Nanobody Design Against a Glutaredoxin Domain

Our target was a glutaredoxin domain-containing protein from Tissierellia.

Target sequence: MISKKVVFGSKLCPDCIVMKNELDKRNIKYLYLDITENLANLKKFLKFRENRAFDFAKENGSIGIPAMVINDGEKIIFSIEEFDKLNK

Starting nanobody, numbered sequentially rather than by an antibody scheme: QVQLVESGGGVVQTGDSLMLSCTVSGHTFISYYMGWFRQTPRKQREFVAAIHSVVPYTIYGNSVKGRFTVSRDNAKNMVYLRMNSLKPEDTAVYFCAVNRYYSDLTPREKLYDYWGQGTQVTVSS

Predicted starting complex, target first:
């Protein structure tokens, strides 16, 4: 079964750079959407940001990136360590 | 079980330089921030500086910008704080700490999950 992975991030975000590099090293297929590149990417991100998975980010005043959205929001994770736990 | 140990504190004169070290041991992470905070009596811990574990990204508190430099040596699991042009106001217990989340929020103390025991820096006239 193929999982759809969309990563929201920014070239200005150090943690986003790290997640992208680590996924590339693992040859993981994903779509990368830079939310600071254009408004369409930002609008798409903001739609997902209403998900309860972002409550920690909202409570702490964080943007909430990097965010990997799996299968259109069935799972949302925020670190490469979380990704590794899903794949064992 | 991340353990953090600071070293390099001591007594110096106004205008001197001093370098603090923080050794990180135990479970390590790929992406995190190593931060330096300082504490004087009757004040909240003040953010001093932070450095990202992977990318060349640093953050400094306003009171130390231009005088202090944070750096790291990942091969040795060490982070350094070089403090130049020291003033009596820099007298404090200096702590290193680790923040695993949300680099874009700046130096919020409550986002740091692991803390060292601290090292005393005293700057005399």
């Amino acid at each position: 079964m193929i999982s759809k992975k969309v990563v929201f991030g920014s070239k200005l975000c150090p943690d986003c750079i790290v997640m992208k590099n680590e996924l590339d090293k693992r040859n993981i297929k994903y779509l990368y959407l830079d939310i600071t590149e254009n408004l369409a990417n930002l609008k798409k991100f903001l739609k997902f940001r209403e998900n309860r998975a972002f409550d920690f980010a909202k409570e702490n005043g964080s943007i909430g990136i990097p965010a990997m959205v799996i299968n259109d929001g069935e799972k949302i994770i925020f670190s490469i360590e979380e990704f590794d736990k899903l794949n064992k | 079980q991340v353990q953090l140990v600071e070293s390099g504190g001591g007594v110096v004169q106004t205008g001197d330089s001093l370098m603090l070290s923080c050794t990180v041991s135990g479970h390590t992470f790929i992406s995190y921030y190593m931060g330096w905070f300082r504490q004087t009596p009757r004040k909240q811990r003040e953010f001093v500086a932070a450095i990202h574990s992977v990318v060349p990204y640093t953050i400094y508190g306003n009171s130390v910008k231009g005088r202090f430099t944070v750096s790291r040596d990942n091969a040795k699991n060490m982070v350094y704080l070089r403090m130049n042009s020291l003033k009596p106001e820099d007298t404090a217990v200096y702590f290193c700490a680790v923040n695993r989340y949300y680099s874009d929020l700046t130096p919020r103390e409550k986002l740091y999950d692991y803390w060292g025991q601290g090292t005393q820096v005293t700057v005399s006239s």

All structures and binding effects here were computed, and none has been tested by experiment.

We began with Y57H+L105R+L111Y, in the nanobody's CDR2 and CDR3. The starting design, our reference, had no reliable docked position, so the old residues had no known partners. With these swapped in, the binder ended up weaker in the prediction. Its placement was also uncertain, leaving no contacts to explain why.

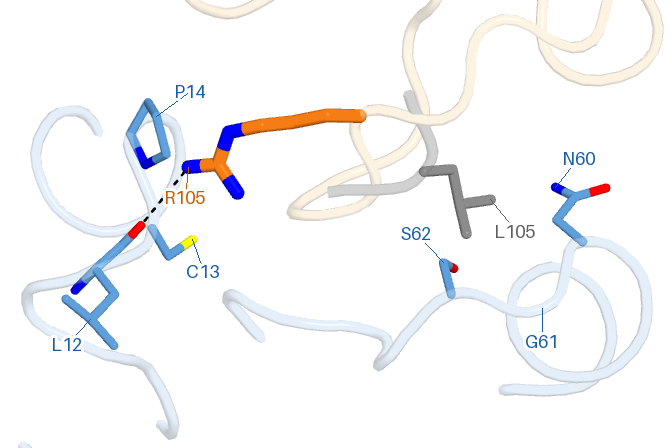
L105R near target Leu12 to Pro14 and Asn60 to Ser62, with the old side chain gray, the new one orange and target residues blue. Here and below, any dashes link polar atoms that lie close in one sampled model; the text goes by what most predictions agree on, which may be fewer bonds.

Y33L+L111M replaced a CDR1 aromatic and a CDR3 leucine, again without known partners. The thing to know about this pair is that it weakened the predicted interaction. The binding mode stayed unresolved.

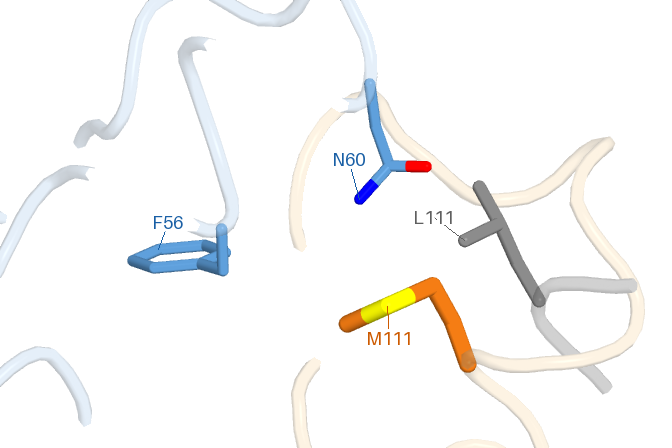
L111M near target Phe56 and Asn60.

S31H+H52I+L111N changed a residue in each loop of the same unplaced reference. As a result, predicted affinity was lost, with no trustworthy structure to suggest a cause.

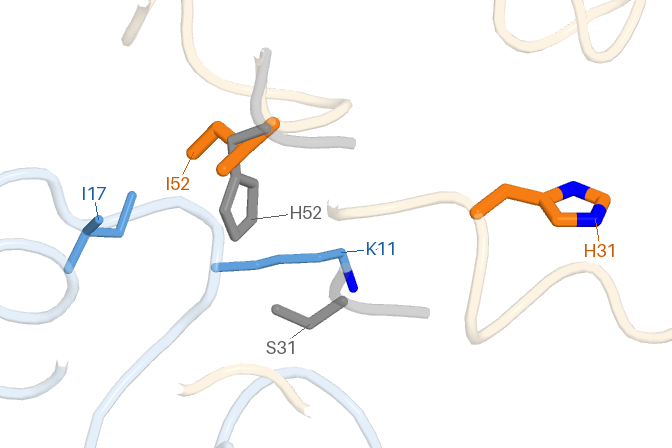
H52I and S31H near target Lys11 and Ile17, with the old binder laid onto the new pose.

V55I+D104E+L111I made conservative changes in CDR2 and CDR3, where contacts were still unknown. Following these mutations, the modeled complex was less stable. It too lacked a dependable structure, and the starting design remained the reference.

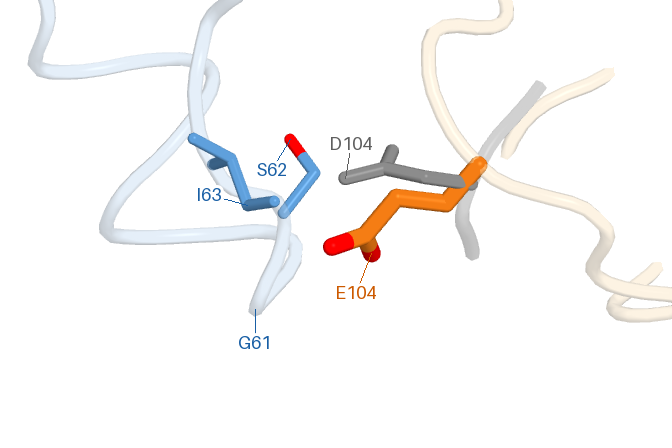
D104E near target Gly61, Ser62 and Ile63.

S103M+P107T replaced a small polar residue and a rigid proline in CDR3, neither with an established partner. Swapping these in gave a stronger predicted binder, which became the reference. Now we could see an interface: Met103 lay against target Phe56, while Thr107 made no lasting contact. Methionine's flexible, nonpolar chain suits an aromatic surface and may have anchored the loop, though removing the proline could also have helped.

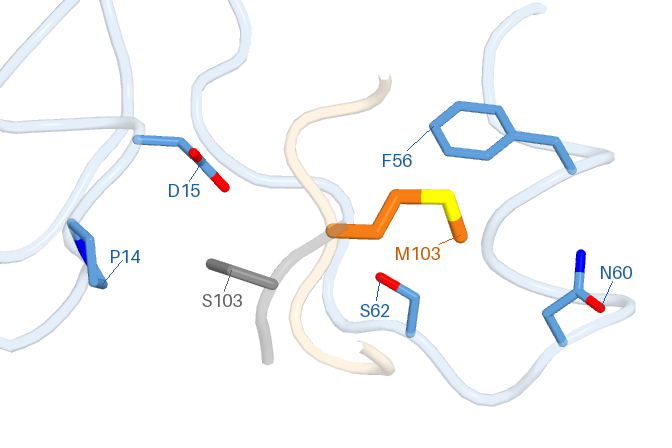
S103M near target Pro14, Asp15, Phe56, Asn60 and Ser62.

V55M+L105T changed CDR2's Val55, which touched target Pro14 and Ile17, and CDR3's Leu105, which rested on target Ser62. This pair left the predicted interaction about where it was, so we kept the reference. Met55 additionally reached target Val18, while Thr105 only grazed target Asn60. A gain and a loss may have canceled.

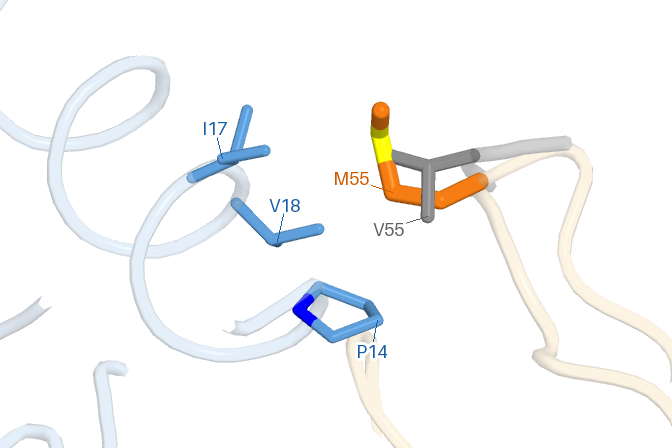
V55M near target Pro14, Ile17 and Val18.

Next came S31I+Y33H+Y57V. In CDR1, Ser31 and Tyr33 both hydrogen-bonded to target Asp15, and Ser31 also touched target Val18. CDR2's Tyr57 lay on target Pro14. As a result of these mutations, computed affinity fell, and the binder could no longer be placed reliably. Hydroxyls are good partners for a carboxylate, and rings fit well against proline, so losing either may have hurt.

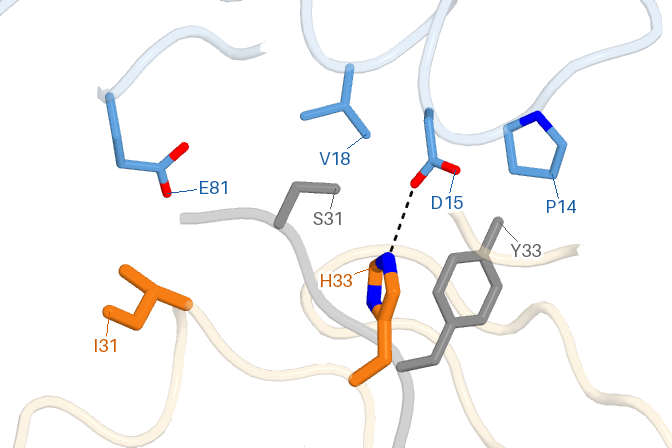
Y33H and S31I near target Pro14, Asp15, Val18 and Glu81.

Y57F+D104Y+L105N altered that same tyrosine over target Pro14, along with Asp104 and Leu105, both against target Ser62. Asp104 also hydrogen-bonded to Ser62 and to the backbone of target Ile63. Following these changes, the predicted complex was far less stable and its arrangement unclear. Phenylalanine kept the ring, so I would suspect CDR3, where a bulky tyrosine could hardly reproduce aspartate's short-range bonds.

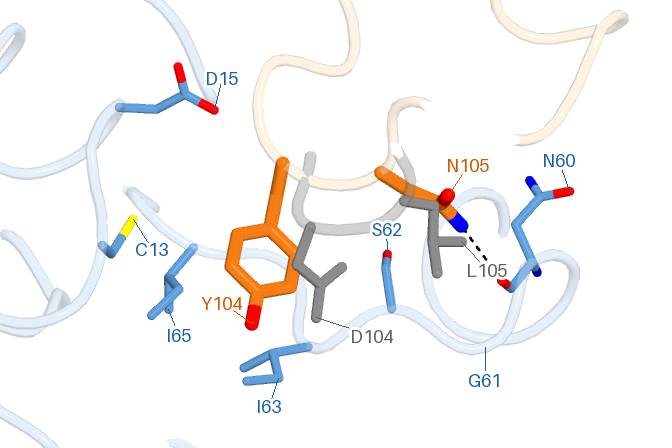
D104Y and L105N near target Cys13, Asp15, Asn60 to Ile63 and Ile65.

F29I+L111F changed CDR1's Phe29, which only brushed target Glu81, and CDR3's Leu111, which had no regular partner. With these swapped in, the binder came out stronger in the model and became the reference. Ile29 settled against Glu81, and Phe111 reached target Asn60. Branched isoleucine may have fitted better along the glutamate's carbon chain, and the flat ring may have covered the amide, but we could not divide the credit.

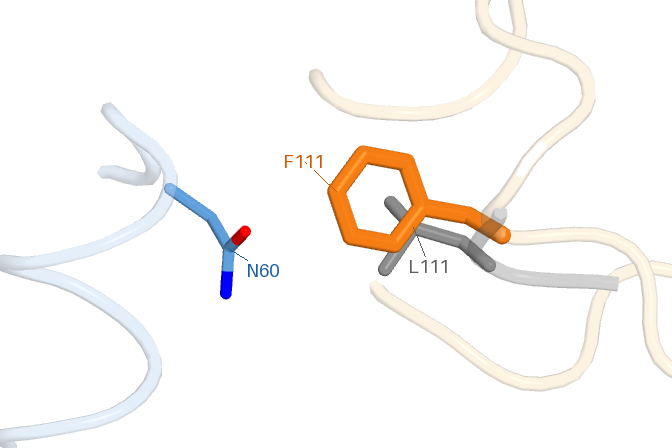
L111F near target Asn60.

Y101R+K110G+F111R stayed within CDR3. Tyr101 had skimmed target Asp15, Lys110 had skimmed target Asn60, and Phe111 had rested on that asparagine. The thing to know here is that the predicted interaction weakened sharply. No credible docking remained. Trading rings for flexible, charged arginines may have spoiled the packing, and glycine may have loosened the loop.

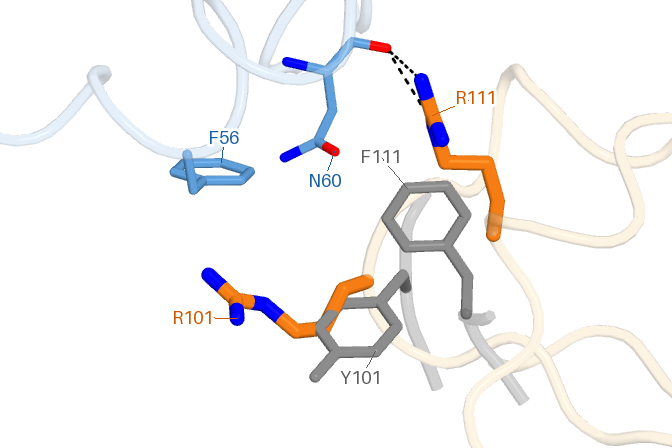
F111R and Y101R near target Phe56 and Asn60.

Then came I30A+Y102I+F111P. CDR1's Ile30 touched target Val18 and Glu22, with a backbone hydrogen bond to target Glu81. CDR3's Tyr102 spread over target Phe56, Gly64, Ile65, Pro66 and Phe78, and Phe111 met target Asn60. As a result, much predicted affinity was lost, along with any clear placement. All the new side chains were smaller, and proline or branched isoleucine could have strained CDR3, so no single culprit emerged.

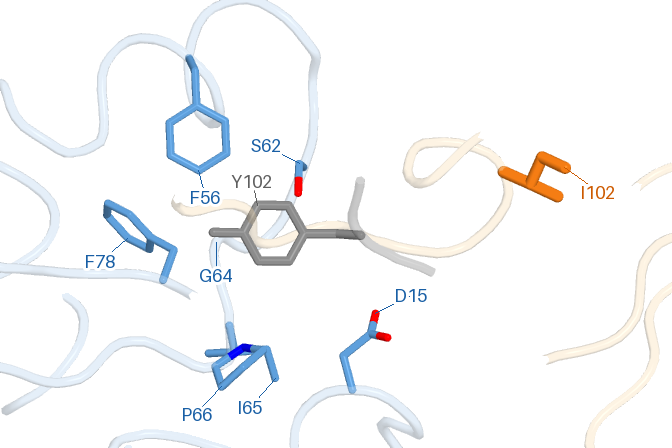
Y102I near target Asp15, Phe56, Ser62, Gly64 to Pro66 and Phe78, with the variant laid onto the earlier design's pose.

S31H+H52Y+L105S changed Ser31 and CDR2's His52, both hydrogen-bonded to target Asp15. They also touched target Val18 and Pro14, respectively, while Leu105 lay on target Asn60 and Ser62. Following these mutations, the computed complex was much less stable, with no settled geometry. Larger side chains may have crowded Asp15, while serine offered less surface than leucine.

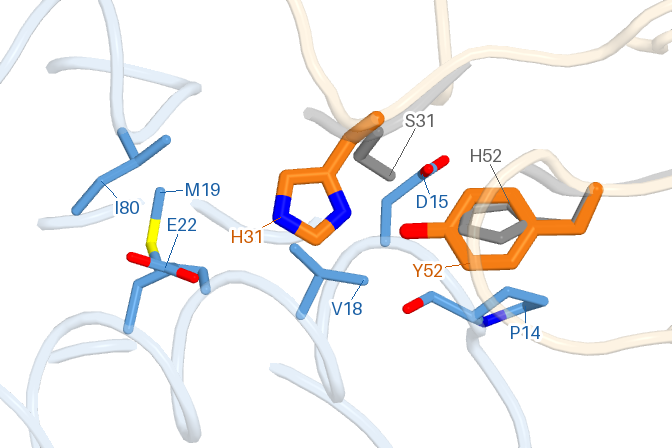
S31H and H52Y near target Pro14, Asp15, Val18, Met19, Glu22 and Ile80, with the variant laid onto the earlier design's pose.

L105Y+R108T replaced the leucine on target Asn60 and Ser62 and a CDR3 arginine that just reached Asn60. Swapping these in left a far weaker predicted binder that could not be positioned with confidence. Since threonine had been tolerated at 105, tyrosine may have been too large, or the long arginine mattered more than its light contact suggested.

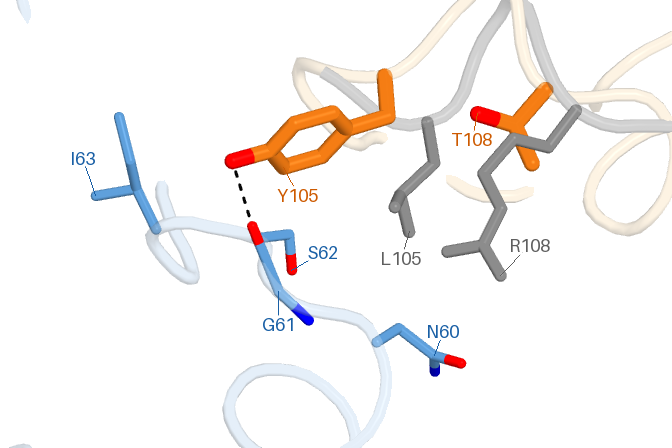
L105Y and R108T near target Asn60 to Ile63.

Y101L+F111S removed the rings that brushed target Asp15 and covered target Asn60. This pair weakened the modeled interaction. Leu101 only grazed target Phe56, and Ser111 had no steady partner. Although Asp104 gained contact with target Ile63, Ile30 left target Glu22 and Tyr33 lost its hold on Asp15. Those distant losses suggested that the CDR3 rings helped seat the whole binder.

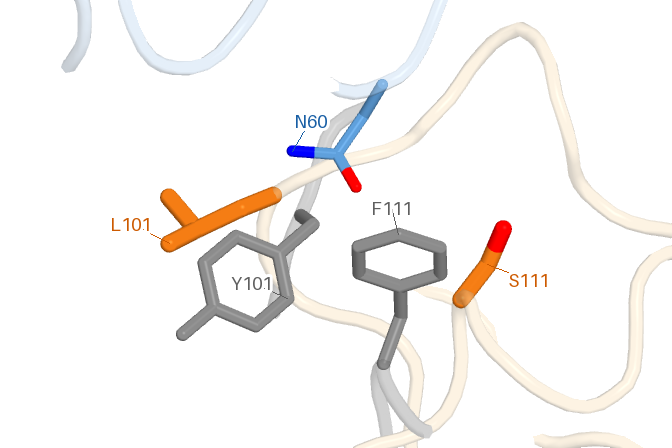
Y101L and F111S near target Asn60.

V54G+D104G stripped the side chains from CDR2's Val54, on target Val18, and Asp104, bonded to target Ser62 and the Ile63 backbone. As a result, predicted affinity dropped steeply, and the docking became unreliable. Glycine could supply neither nonpolar packing nor a carboxylate, and probably made both loops floppier.

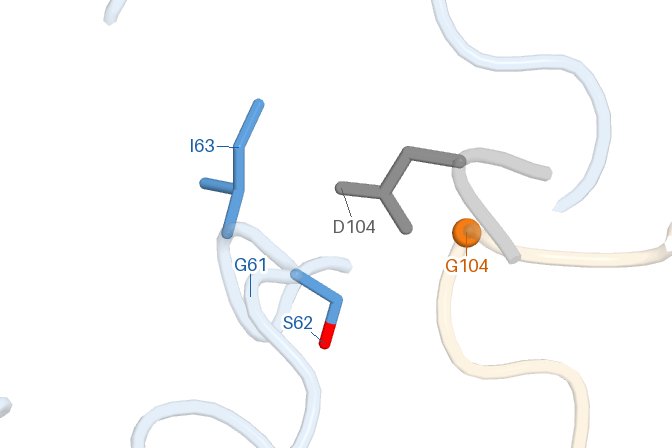
D104G near target Gly61, Ser62 and Ile63.

Y57R+D104H changed the ring on target Pro14 and that same aspartate at target Ser62 and Ile63. Following this pair, the modeled complex was far less stable, again without a clear structure. Every variant replacing Asp104 had fared worse, hinting that a short carboxylate suited this target loop, although it was never mutated alone.

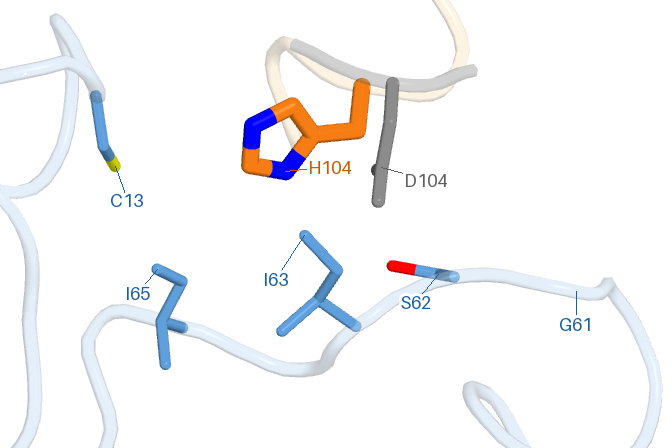
D104H near target Cys13, Gly61 to Ile63 and Ile65, with the variant laid onto the earlier design's pose.

Y102G+D113E removed the CDR3 tyrosine spanning target Phe56, Gly64 to Pro66 and Phe78, and lengthened an aspartate with no consistent contact. With these swapped in, the binder ended up stronger in the prediction and became the reference. Gly102 only brushed target Asp15, Glu113 found no steady partner, and Asp104 lost its hydrogen bond to target Ser62. The contacts did not explain the gain. Perhaps glycine let the loop relax in a way isoleucine could not.

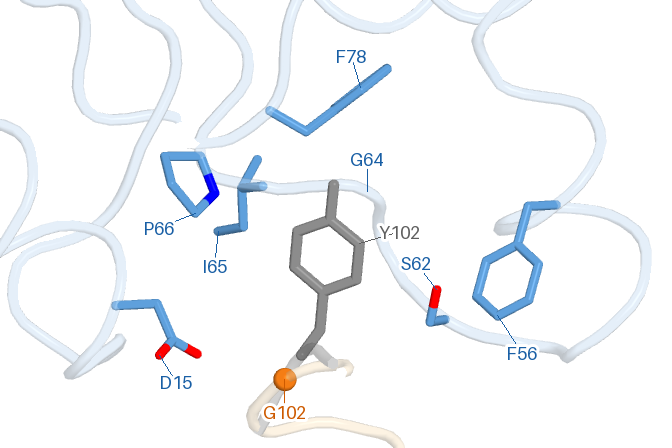
Y102G near target Asp15, Phe56, Ser62, Gly64 to Pro66 and Phe78.

M34V+P56D+Y57F changed CDR1's Met34 and CDR2's Pro56, neither in regular contact with the target, plus Tyr57 on target Pro14. The thing to know about this set is that it greatly strengthened the predicted interaction, making it the reference. Phe57 stayed on Pro14, Val34 and Asp56 made no lasting contacts, and His52 lost its hydrogen bond to target Asp15. Contacts again gave no explanation, though the loops may have been better shaped. Evidently Y57F could be accommodated, despite its earlier appearance in a much weaker variant.

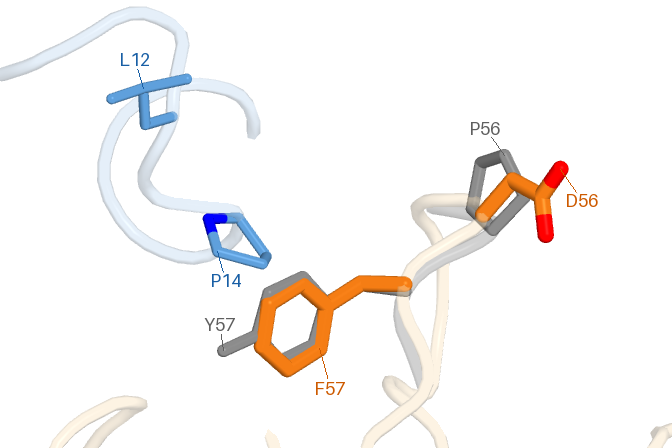
Y57F and P56D near target Leu12 and Pro14.

That variant was the best overall, predicted to bind far better than the start and with a confidently modeled interface. It carried F29I+M34V+P56D+Y57F+Y102G+S103M+P107T+L111F+D113E.

Final sequence: QVQLVESGGGVVQTGDSLMLSCTVSGHTIISYYVGWFRQTPRKQREFVAAIHSVVDFTIYGNSVKGRFTVSRDNAKNMVYLRMNSLKPEDTAVYFCAVNRYGMDLTTREKFYEYWGQGTQVTVSS

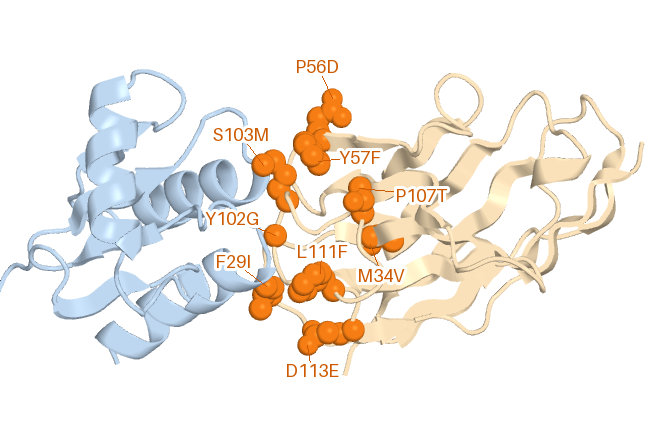
The whole final complex, with the target pale blue, the binder pale orange and side chains that differ from the start as orange spheres.

So what did this target want? Along its helix from Pro14 to Glu22, the predictions favored nonpolar cover from binder Ile30, Val54, Val55 and Met103, the last now against target Cys13 and Pro14. They also favored rings at binder positions 52 and 57 over Pro14. Target Asp15 took hydrogen bonds from binder Ser31, Tyr33 and the Met103 backbone, while target Glu81 met binder Ile29 and the Ile30 backbone.

Around target Phe56 and Asn60, the models favored aromatics at binder positions 101 and 111, with Leu105 alongside and Arg108 bonding to the Asn60 backbone. At binder position 104 they favored aspartate, bonded to the backbone of target Ile63, while glycine served at 102 despite its sparse contact.

With the caution that mutations always came in groups, the predictions argued against replacing Asp104, enlarging Ser31, giving up the rings at 57, 101 and 111, or putting a bulky aromatic at 105.